# A nanobody interface with YtxJ

The target was the bacillithiol system redox-active protein YtxJ from Paenimyroides baculatum.

Target sequence: MNWKVLENSNQIEEIKEASHNKLQLIFKHSTRCIISKMALKNFENDFLLHDVIDAYYLDLIDYRSISNEIADDFRITHQSPQILLIKDGKVVYNESHESIDANVLKEFV

Starting nanobody, numbered sequentially rather than by an antibody scheme: QVQLQESGGGTVQPGGSLKLSCSAAPELSSGLIKMGWFRQAPGQEREFVAGINFLVGATYYADSVKGRFTISRDNAMNAVYLQMNSVKAEDTAVYYCAARVYRGVGSKSGIKDYWGQGTQVTVSS

Here is the predicted structure of the unmutated complex.
């Protein structure tokens, strides 16, 4: 899985800008949470949309402040784990916890 | 409650042209993923005709209409058009507009398909 690492808050604006040309995905991951580890592994196994979606990984232990900024900017309640799908600077789909399923993203392409 | 409104159906001669329109109700605009057209001739199952993805811009056509029909969208409105050229007798059907919408209630339960009432297209001399 070719993750782009989200570790700097100025990347949020880069993601919004890129989302005008290509769908952007943020996976919020808690590295010490069993549910989040399982969700990440299942997502990595099932995600096949690399050509049409850029995928970012956000570590919620190291970068909680970035997660909070995302929640404020997009007006989406923070969850852990959580995926956000972004087009034209707006969240067009989100999902959290055990309901995260990479196959659902096929409905958006 | 009308969510998709079709127009433009009617009678057209073989080899002629017709343009169908479909507009989505304003409450669908924020979650709109795809819109498109299906058709159903008497005694036949409903079949896909053409579709357009609003998020990635891709267009899709059934083999039977490629090169003759063109789907397009209005940039300012939640509307799609089906330009039907070089029509054939086999194109006679009720044409249905369809939309796929995400309502933000989670996984697949948040994705719903909407259908118009249908508009008749008749190809006859």
């Amino acid at each position: 899985m070719n993750w782009k690492v989200l570790e700097n808050s100025n990347q949020i604006e880069e993601i919004k800008e890129a989302s005008h040309n290509k769908l952007q995905l943020i996976f919020k991951h808690s590295t010490r949470c069993i549910i989040s580890k399982m969700a990440l592994k299942n997502f990595e196994n099932d995600f096949l949309l690399h050509d049409v979606i850029d995928a970012y990984y956000l570590d919620l232990i190291d970068y909680r402040s970035i997660s909070n900024e995302i929640a404020d900017d997009f007006r989406i309640t923070h969850q852990s784990p959580q995926i956000l799908l972004i087009k034209d600077g707006k969240v067009v789909y989100n999902e959290s916890h055990e309901s995260i399923d990479a196959n659902v993203l096929k409905e958006f392409v | 409650q009308v969510q998709l409104q079709e127009s433009g159906g009617g009678t057209v001669q073989p080899g002629g042209s017709l343009k169908l329109s479909c507009s989505a109700a304003p409450e669908l605009s924020s979650g709109l993923i795809k819109m498109g057209w299906f058709r159903q001739a008497p005694g036949q199952e409903r079949e896909f005709v053409a579709g357009i993805n609003f998020l990635v811009g891709a267009t899709y056509y059934a083999d039977s209409v490629k090169g003759r029909f063109t789907i397009s969208r209005d940039n300012a409105m939640n509307a799609v058009y089906l330009q039907m050229n070089s029509v054939k007798a086999e194109d006679t059907a009720v044409y249905y507009c369809a939309a796929r919408v995400y309502r933000g209630v989670g996984s697949k339960s948040g994705i719903k398909d909407y259908w118009g009432q249908g508009t008749q297209v008749t190809v006859s001399s």

Every structure and effect on binding described here is a computed prediction, plausible perhaps, but not measured.

## CDR3 opposite the target's Glu107 and Phe108

The starting nanobody served as the reference. A design with the CDR3 replacements R100N and Y102T ranked far worse. In the reference, Arg100 formed a salt bridge with the target's Glu107, and Tyr102 lay against the target's Val92, Tyr93 and Phe108. The new design could not be placed reliably. Losing either the charge or the ring could have been responsible.

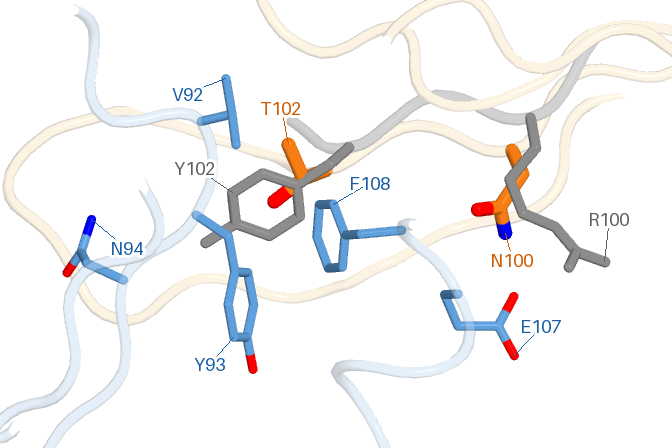
Y102T and R100N, with old side chains in gray, new ones in orange, and target residues Val92, Tyr93, Glu107 and Phe108 in blue. Throughout, dashed lines are the polar contacts of just the one model drawn; the text counts only contacts that most of the models share.

Pairing R100Y with G106Y was predicted to be very harmful, and left the binding position uncertain. Tyrosine could not offer the target's Glu107 a positive charge, and the other new ring replaced a glycine that had only grazed the target's Tyr93 and Glu95.

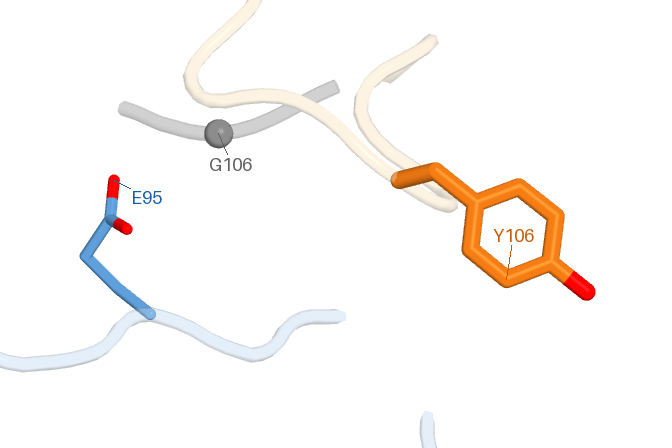
G106Y near the target's Glu95, with the variant laid onto the reference pose.

R100P alone ranked far worse, with no convincing complex. This isolated position 100, though not the mechanism: proline removed the partner of the target's Glu107, and its constrained backbone may also have reshaped CDR3.

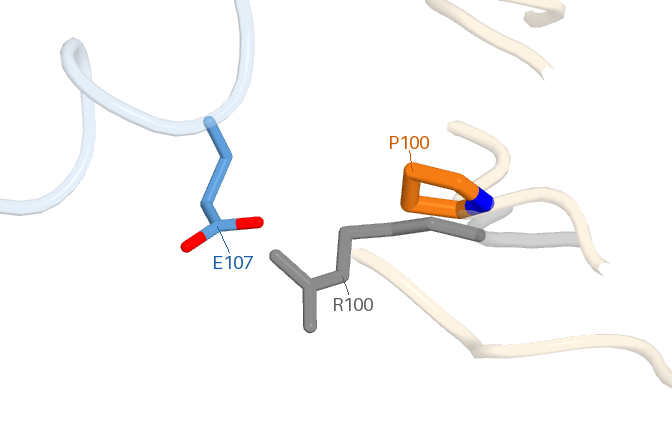
R100P beside the target's Glu107.

With R100P and G106D together, the modelled interface again deteriorated sharply and no dependable pose emerged. Aspartate might have been repelled by the target's Glu95, but the proline had already been enough for a loss of this size.

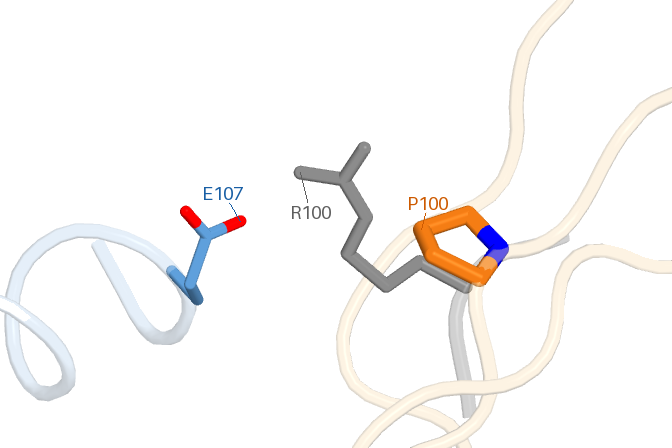
R100P and the target's Glu107, with the variant superimposed on the reference pose.

G106Q by itself ranked worse. Glycine had sat at the fringe of the target's Tyr93 and Glu95, yet with glutamine the nanobody's placement became uncertain. Such faint contacts did not explain the loss; perhaps the loop had little room for a long side chain.

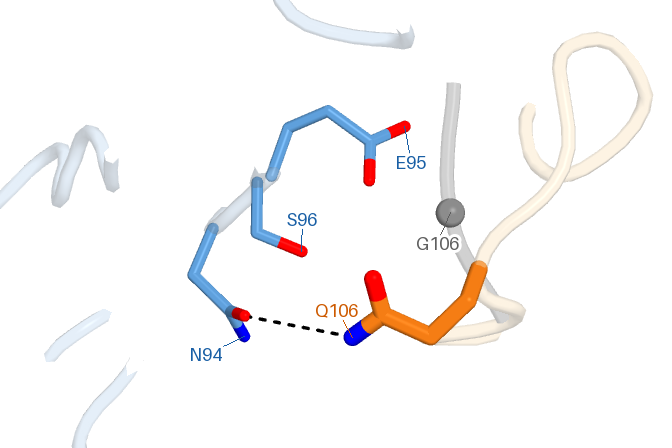
G106Q near the target's Asn94, Glu95 and Ser96.

The single replacement Y102L was predicted to be very harmful and gave no trustworthy pose. Leucine kept the position hydrophobic, so the target's patch of Val92, Tyr93 and Phe108 seemed to need something more, probably the reach and broad face of an aromatic ring.

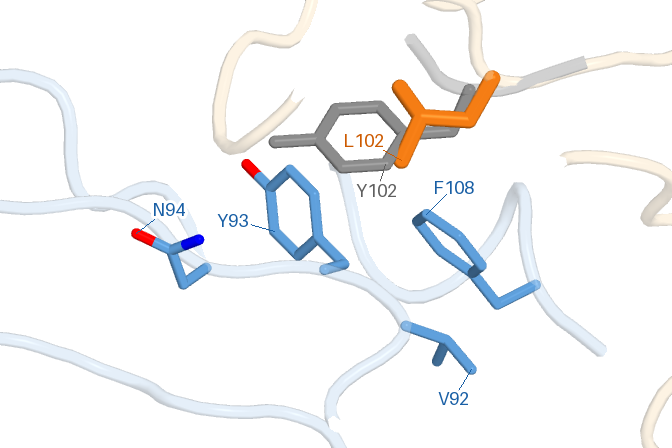
Y102L with the target's Val92, Tyr93, Asn94 and Phe108.

A design combining N53S, Y102R and S107D ranked far worse. In the reference, Asn53 of CDR2 hydrogen-bonded to the backbone of the target's Phe108 and Val109, while the binder's Ser107 made a backbone hydrogen bond to the target's Glu95. The variant had no well-defined placement. Serine may have been too short, arginine too polar for the hydrophobic patch, or aspartate unwelcome beside a glutamate. The starting nanobody remained the reference.

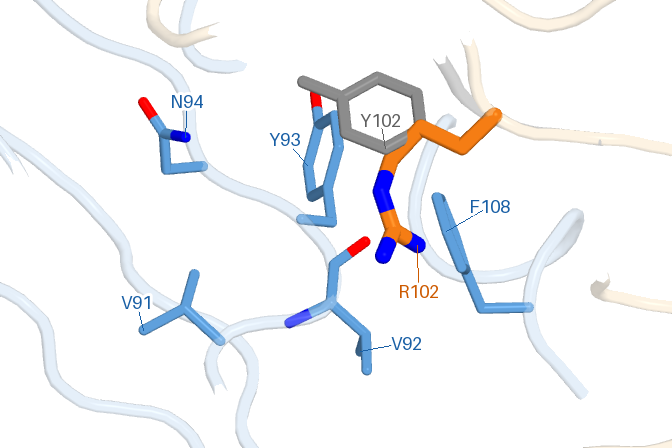
Y102R near the target's Val92, Tyr93 and Phe108, with the variant laid onto the reference pose.

## CDR2 beside the target's Leu23

L55M ranked better and became the reference. The binder's Leu55 had rested against the target's Lys87, Val92 and Phe108, with a backbone hydrogen bond to that lysine. Methionine lost the bond but kept those neighbours and also reached the target's Leu23, which the binder's Val56 no longer touched. Its longer, unbranched side chain probably followed this largely hydrophobic surface more easily.

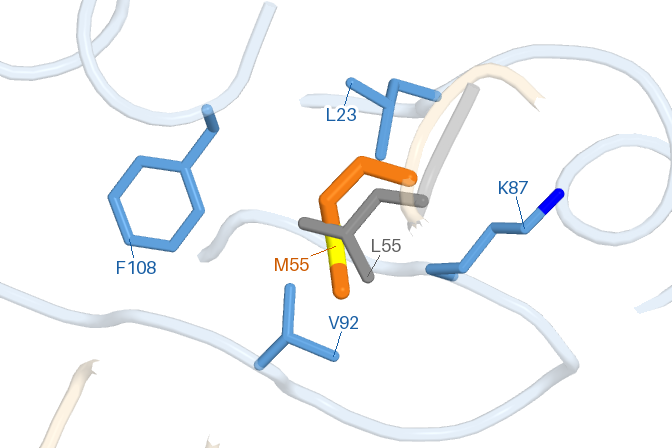
L55M among the target's Leu23, Lys87, Val92 and Phe108.

## The loops around the target's C-terminal helix

On the Met55 background, Y102W ranked worse. Tryptophan met the same target residues as tyrosine, Val92, Tyr93 and Phe108, so the contacts did not explain the decline. Unlike leucine earlier, however, it preserved a defined complex.

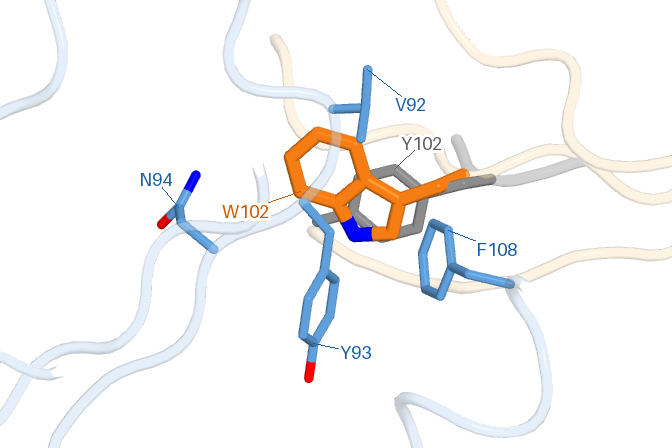
Y102W with the target's Val92, Tyr93, Asn94 and Phe108.

R100S with K108T was predicted to be harmful. Neither new residue held a steady contact, whereas Arg100 had paired with the target's Glu107 and Lys108 had brushed the target's Glu95 and Asp101. The binder's Lys34 took over the salt bridge, giving up its hydrogen bond to the backbone of the target's Val109. The binder's Tyr102 left the target's Phe108 and gained a hydrogen bond to the backbone of the target's Asn94. This rearrangement apparently fell short of restoring what was lost.

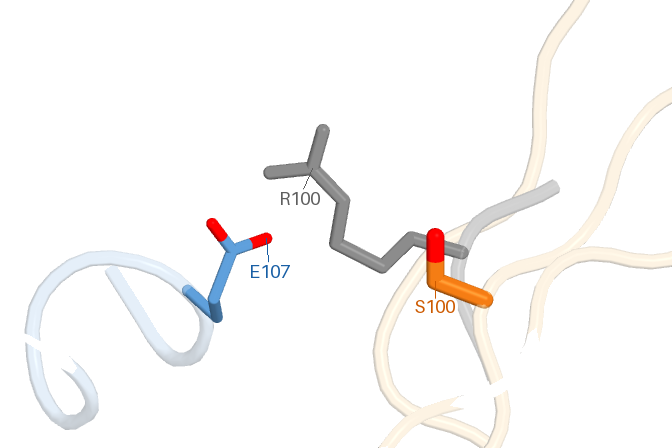
R100S beside the target's Glu107.

With I33L in CDR1, the modelled interface deteriorated severely. The binder's Ile33 had leaned on the target's Phe108, and the leucine variant could not be positioned with confidence. Since the two residues have the same size and similar hydrophobicity, isoleucine's branching near the backbone probably mattered, for either the contact or the shape of the loop.

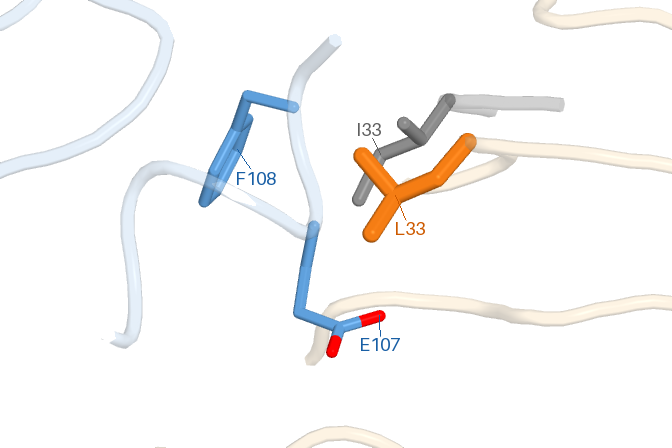
I33L near the target's Glu107 and Phe108.

V56A together with G106L ranked far worse and yielded no reliable complex. In the reference, Val56 lay against the target's Val109, and Gly106 just skimmed the target's Glu95. Trimming a hydrophobic contact and crowding CDR3 were both plausible causes.

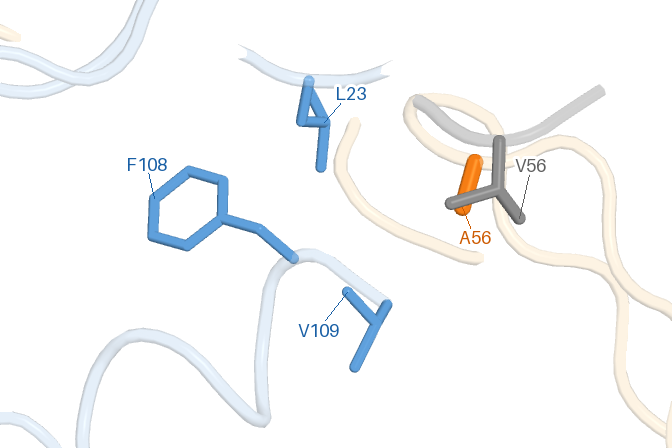
V56A with the target's Leu23, Phe108 and Val109.

The combination of I33P and K108I was predicted to be very harmful, leaving the pose unresolved. Proline replaced the isoleucine that met the target's Phe108 and may have distorted CDR1. The binder's Lys108 had made only glancing contact with the target's Glu95 and Asp101, although losing its charge could also have contributed.

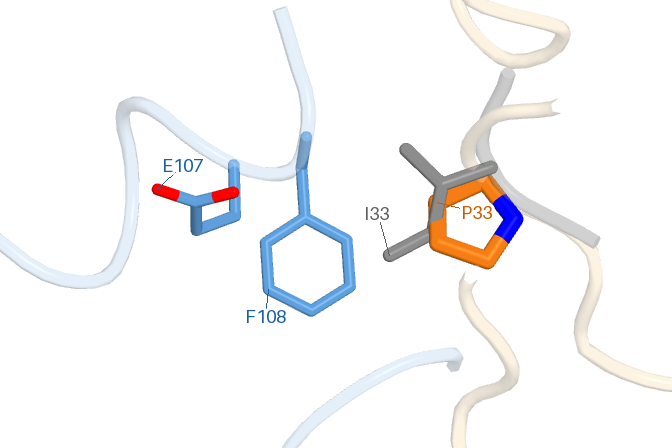
I33P near the target's Glu107 and Phe108.

A design carrying Y102F and G106E ranked far worse, with no credible placement. Phenylalanine retained a ring for the target's Val92, Tyr93 and Phe108 but lacked the hydroxyl. Glutamate put a long acidic side chain near the target's Glu95. The earlier G106Q result made the glutamate a suspect, without clearing the phenylalanine.

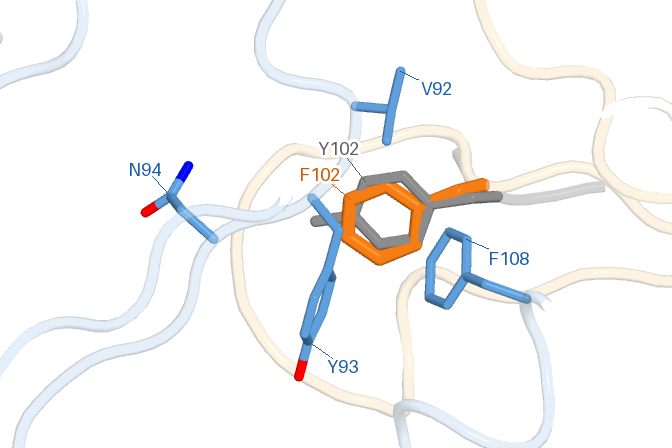
Y102F with the target's Val92, Tyr93, Asn94 and Phe108.

I33M and N53W together made the modelled interface deteriorate greatly, and the nanobody found no clear position. Methionine changed the shape presented to the target's Phe108. Tryptophan replaced a compact amide that had bonded to the backbone of the target's Phe108 and Val109, and was probably too bulky to do likewise. Their effects could not be separated, and L55M remained the only replacement carried forward.

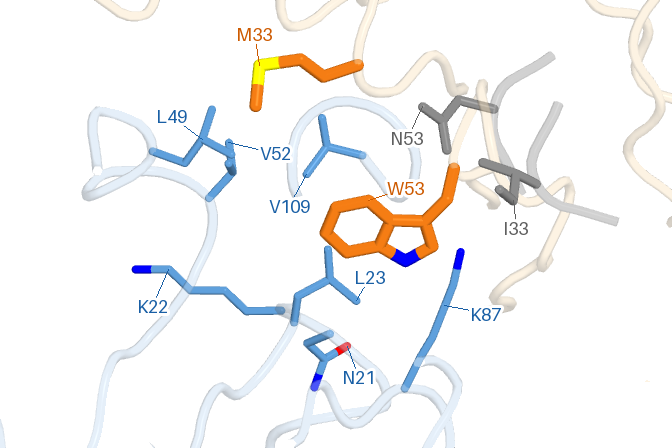
N53W and I33M, with target residues including Leu23, Lys87 and Val109.

## CDR2 near the target's Lys87 and Val109

V56I with G57D ranked better, and both joined Met55 in the reference. The binder's Ile56 touched the target's Val109 just as valine had. The binder's Gly57 had had no consistent partner, whereas Asp57 formed a salt bridge with the target's Lys87. The new charge pair was the more visible explanation, but neither replacement was tested alone.

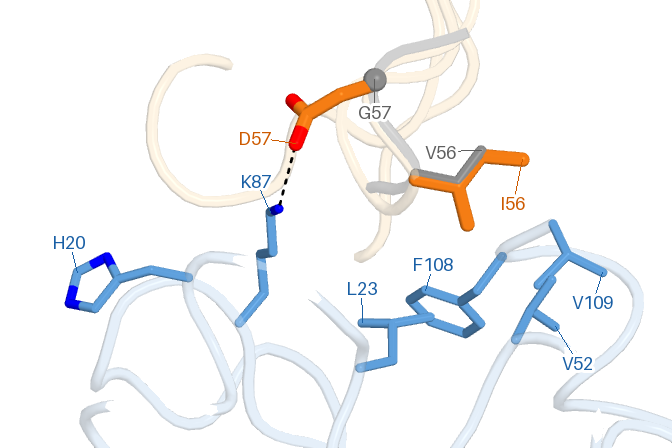
V56I and G57D, with target residues including Leu23, Lys87, Phe108 and Val109.

## CDR2 and CDR3 across the target's strand and helix

Introducing N53Y, R100L and Y102H was predicted to be very harmful, and no secure pose remained. The design removed the amide that bonded to the backbone of the target's Phe108 and Val109, along with the charge facing the target's Glu107. It also offered the hydrophobic patch a smaller, more polar ring. Any of these changes might have sufficed.

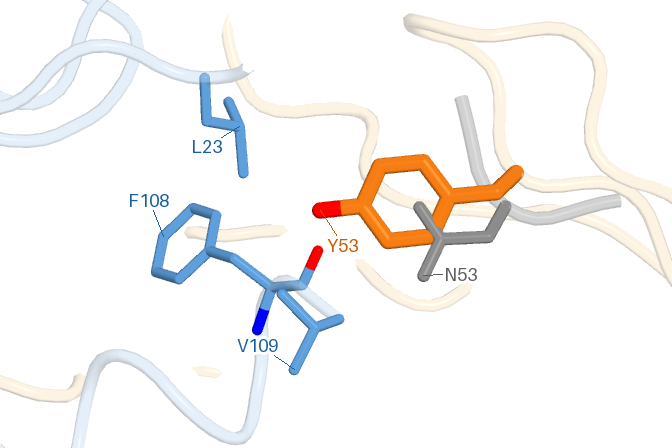
N53Y near the target's Leu23, Phe108 and Val109, with the variant laid onto the reference pose.

Y102W, G106S and K108R together ranked about the same as the reference, which was kept. Trp102 covered the target's Val92, Tyr93 and Phe108 as tyrosine had, and the binder's Ser106, like glycine, found no steady partner. Arg108 came lightly against the target's Glu95, where the lysine had held no lasting contact, and the binder's unchanged Ser107 now rested on that glutamate too. Tryptophan, unfavourable alone on an earlier background, was thus part of a combination predicted to be harmless.

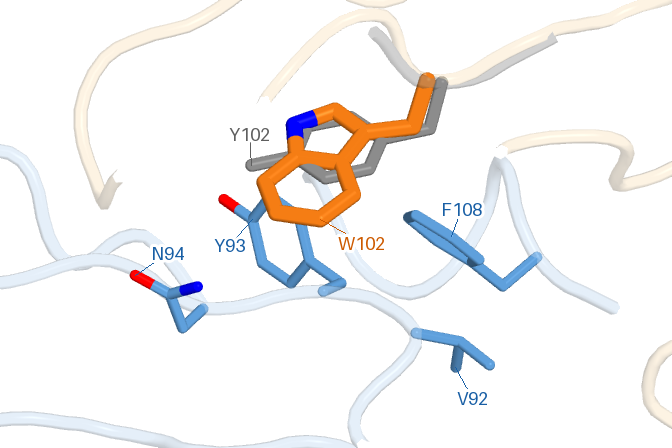
Y102W beside the target's Val92, Tyr93, Asn94 and Phe108.

With Y102W, G106S and S107G, the modelled interface improved, and this design became the reference. Trp102 kept tyrosine's contacts with the target's Val92, Tyr93 and Phe108. Neither Gly106 nor Ser107 had engaged the target steadily in the preceding reference. Now Ser106 hydrogen-bonded to the target's Glu95 and Ser99, and Gly107 made a backbone hydrogen bond to the same glutamate. The previous design had also carried Trp102 and Ser106, so the difference lay in gaining Gly107, keeping Lys108, or both. Glycine's flexibility may have let the loop turn the serine hydroxyl toward the target.

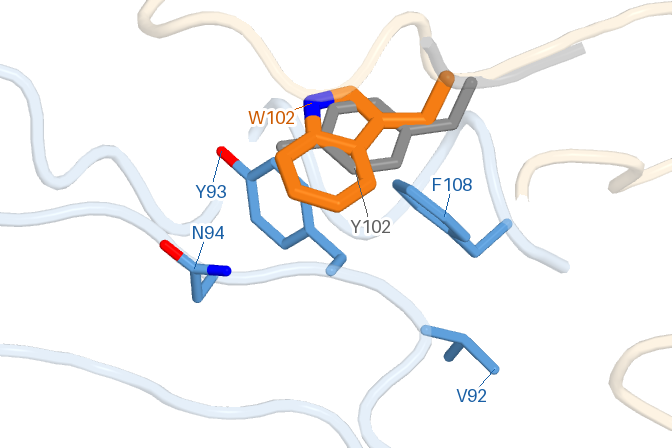
Y102W against the target's Val92, Tyr93, Asn94 and Phe108.

## The whole interface

That design was the best overall and ranked far better than the starting nanobody. It carried L55M, V56I, G57D, Y102W, G106S and S107G.

Final sequence: QVQLQESGGGTVQPGGSLKLSCSAAPELSSGLIKMGWFRQAPGQEREFVAGINFMIDATYYADSVKGRFTISRDNAMNAVYLQMNSVKAEDTAVYYCAARVWRGVSGKSGIKDYWGQGTQVTVSS

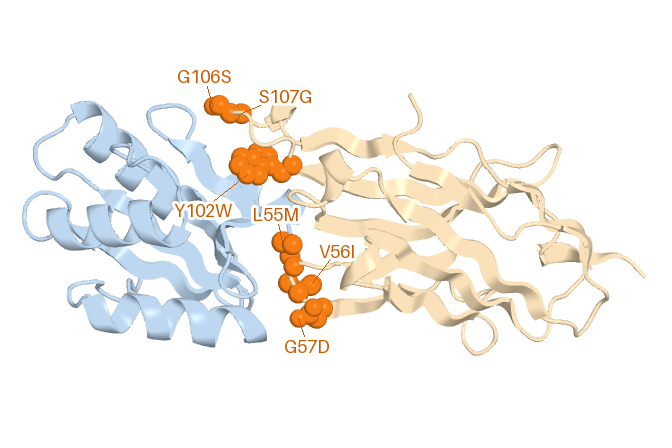
The final complex, with the target in pale blue, the binder in pale orange, and side chains that differ from the start as orange spheres.

The predictions favored a binder that surrounded the target's Phe108 with hydrophobic side chains, here Ile33, Met55, Trp102 and Ile111. Shape appeared to matter: isoleucine was preferred to leucine at binder position 33, and methionine to leucine at 55, where it extended to the target's Leu23. Position 102 suited a large aromatic ring over the target's Val92 and Tyr93, either tyrosine or, alongside other CDR3 changes, tryptophan.

Around this core, the favored design paired Arg100 with the target's Glu107 and Asp57 with the target's Lys87. Its Lys34 and Asn53 supplied hydrogen bonds to the target's C-terminal backbone, while Lys108 lay against the target's Val104. Small residues at binder positions 106 and 107 suited the polar edge formed by the target's Glu95 and Ser99.

The predictions argued against removing the binder's Arg100, altering Ile33, putting a non-aromatic residue at 102, or placing a long side chain at 106. Replacing Asn53 or adding an acidic residue at 106 or 107 also looked unfavourable, although that evidence came only from designs with several replacements.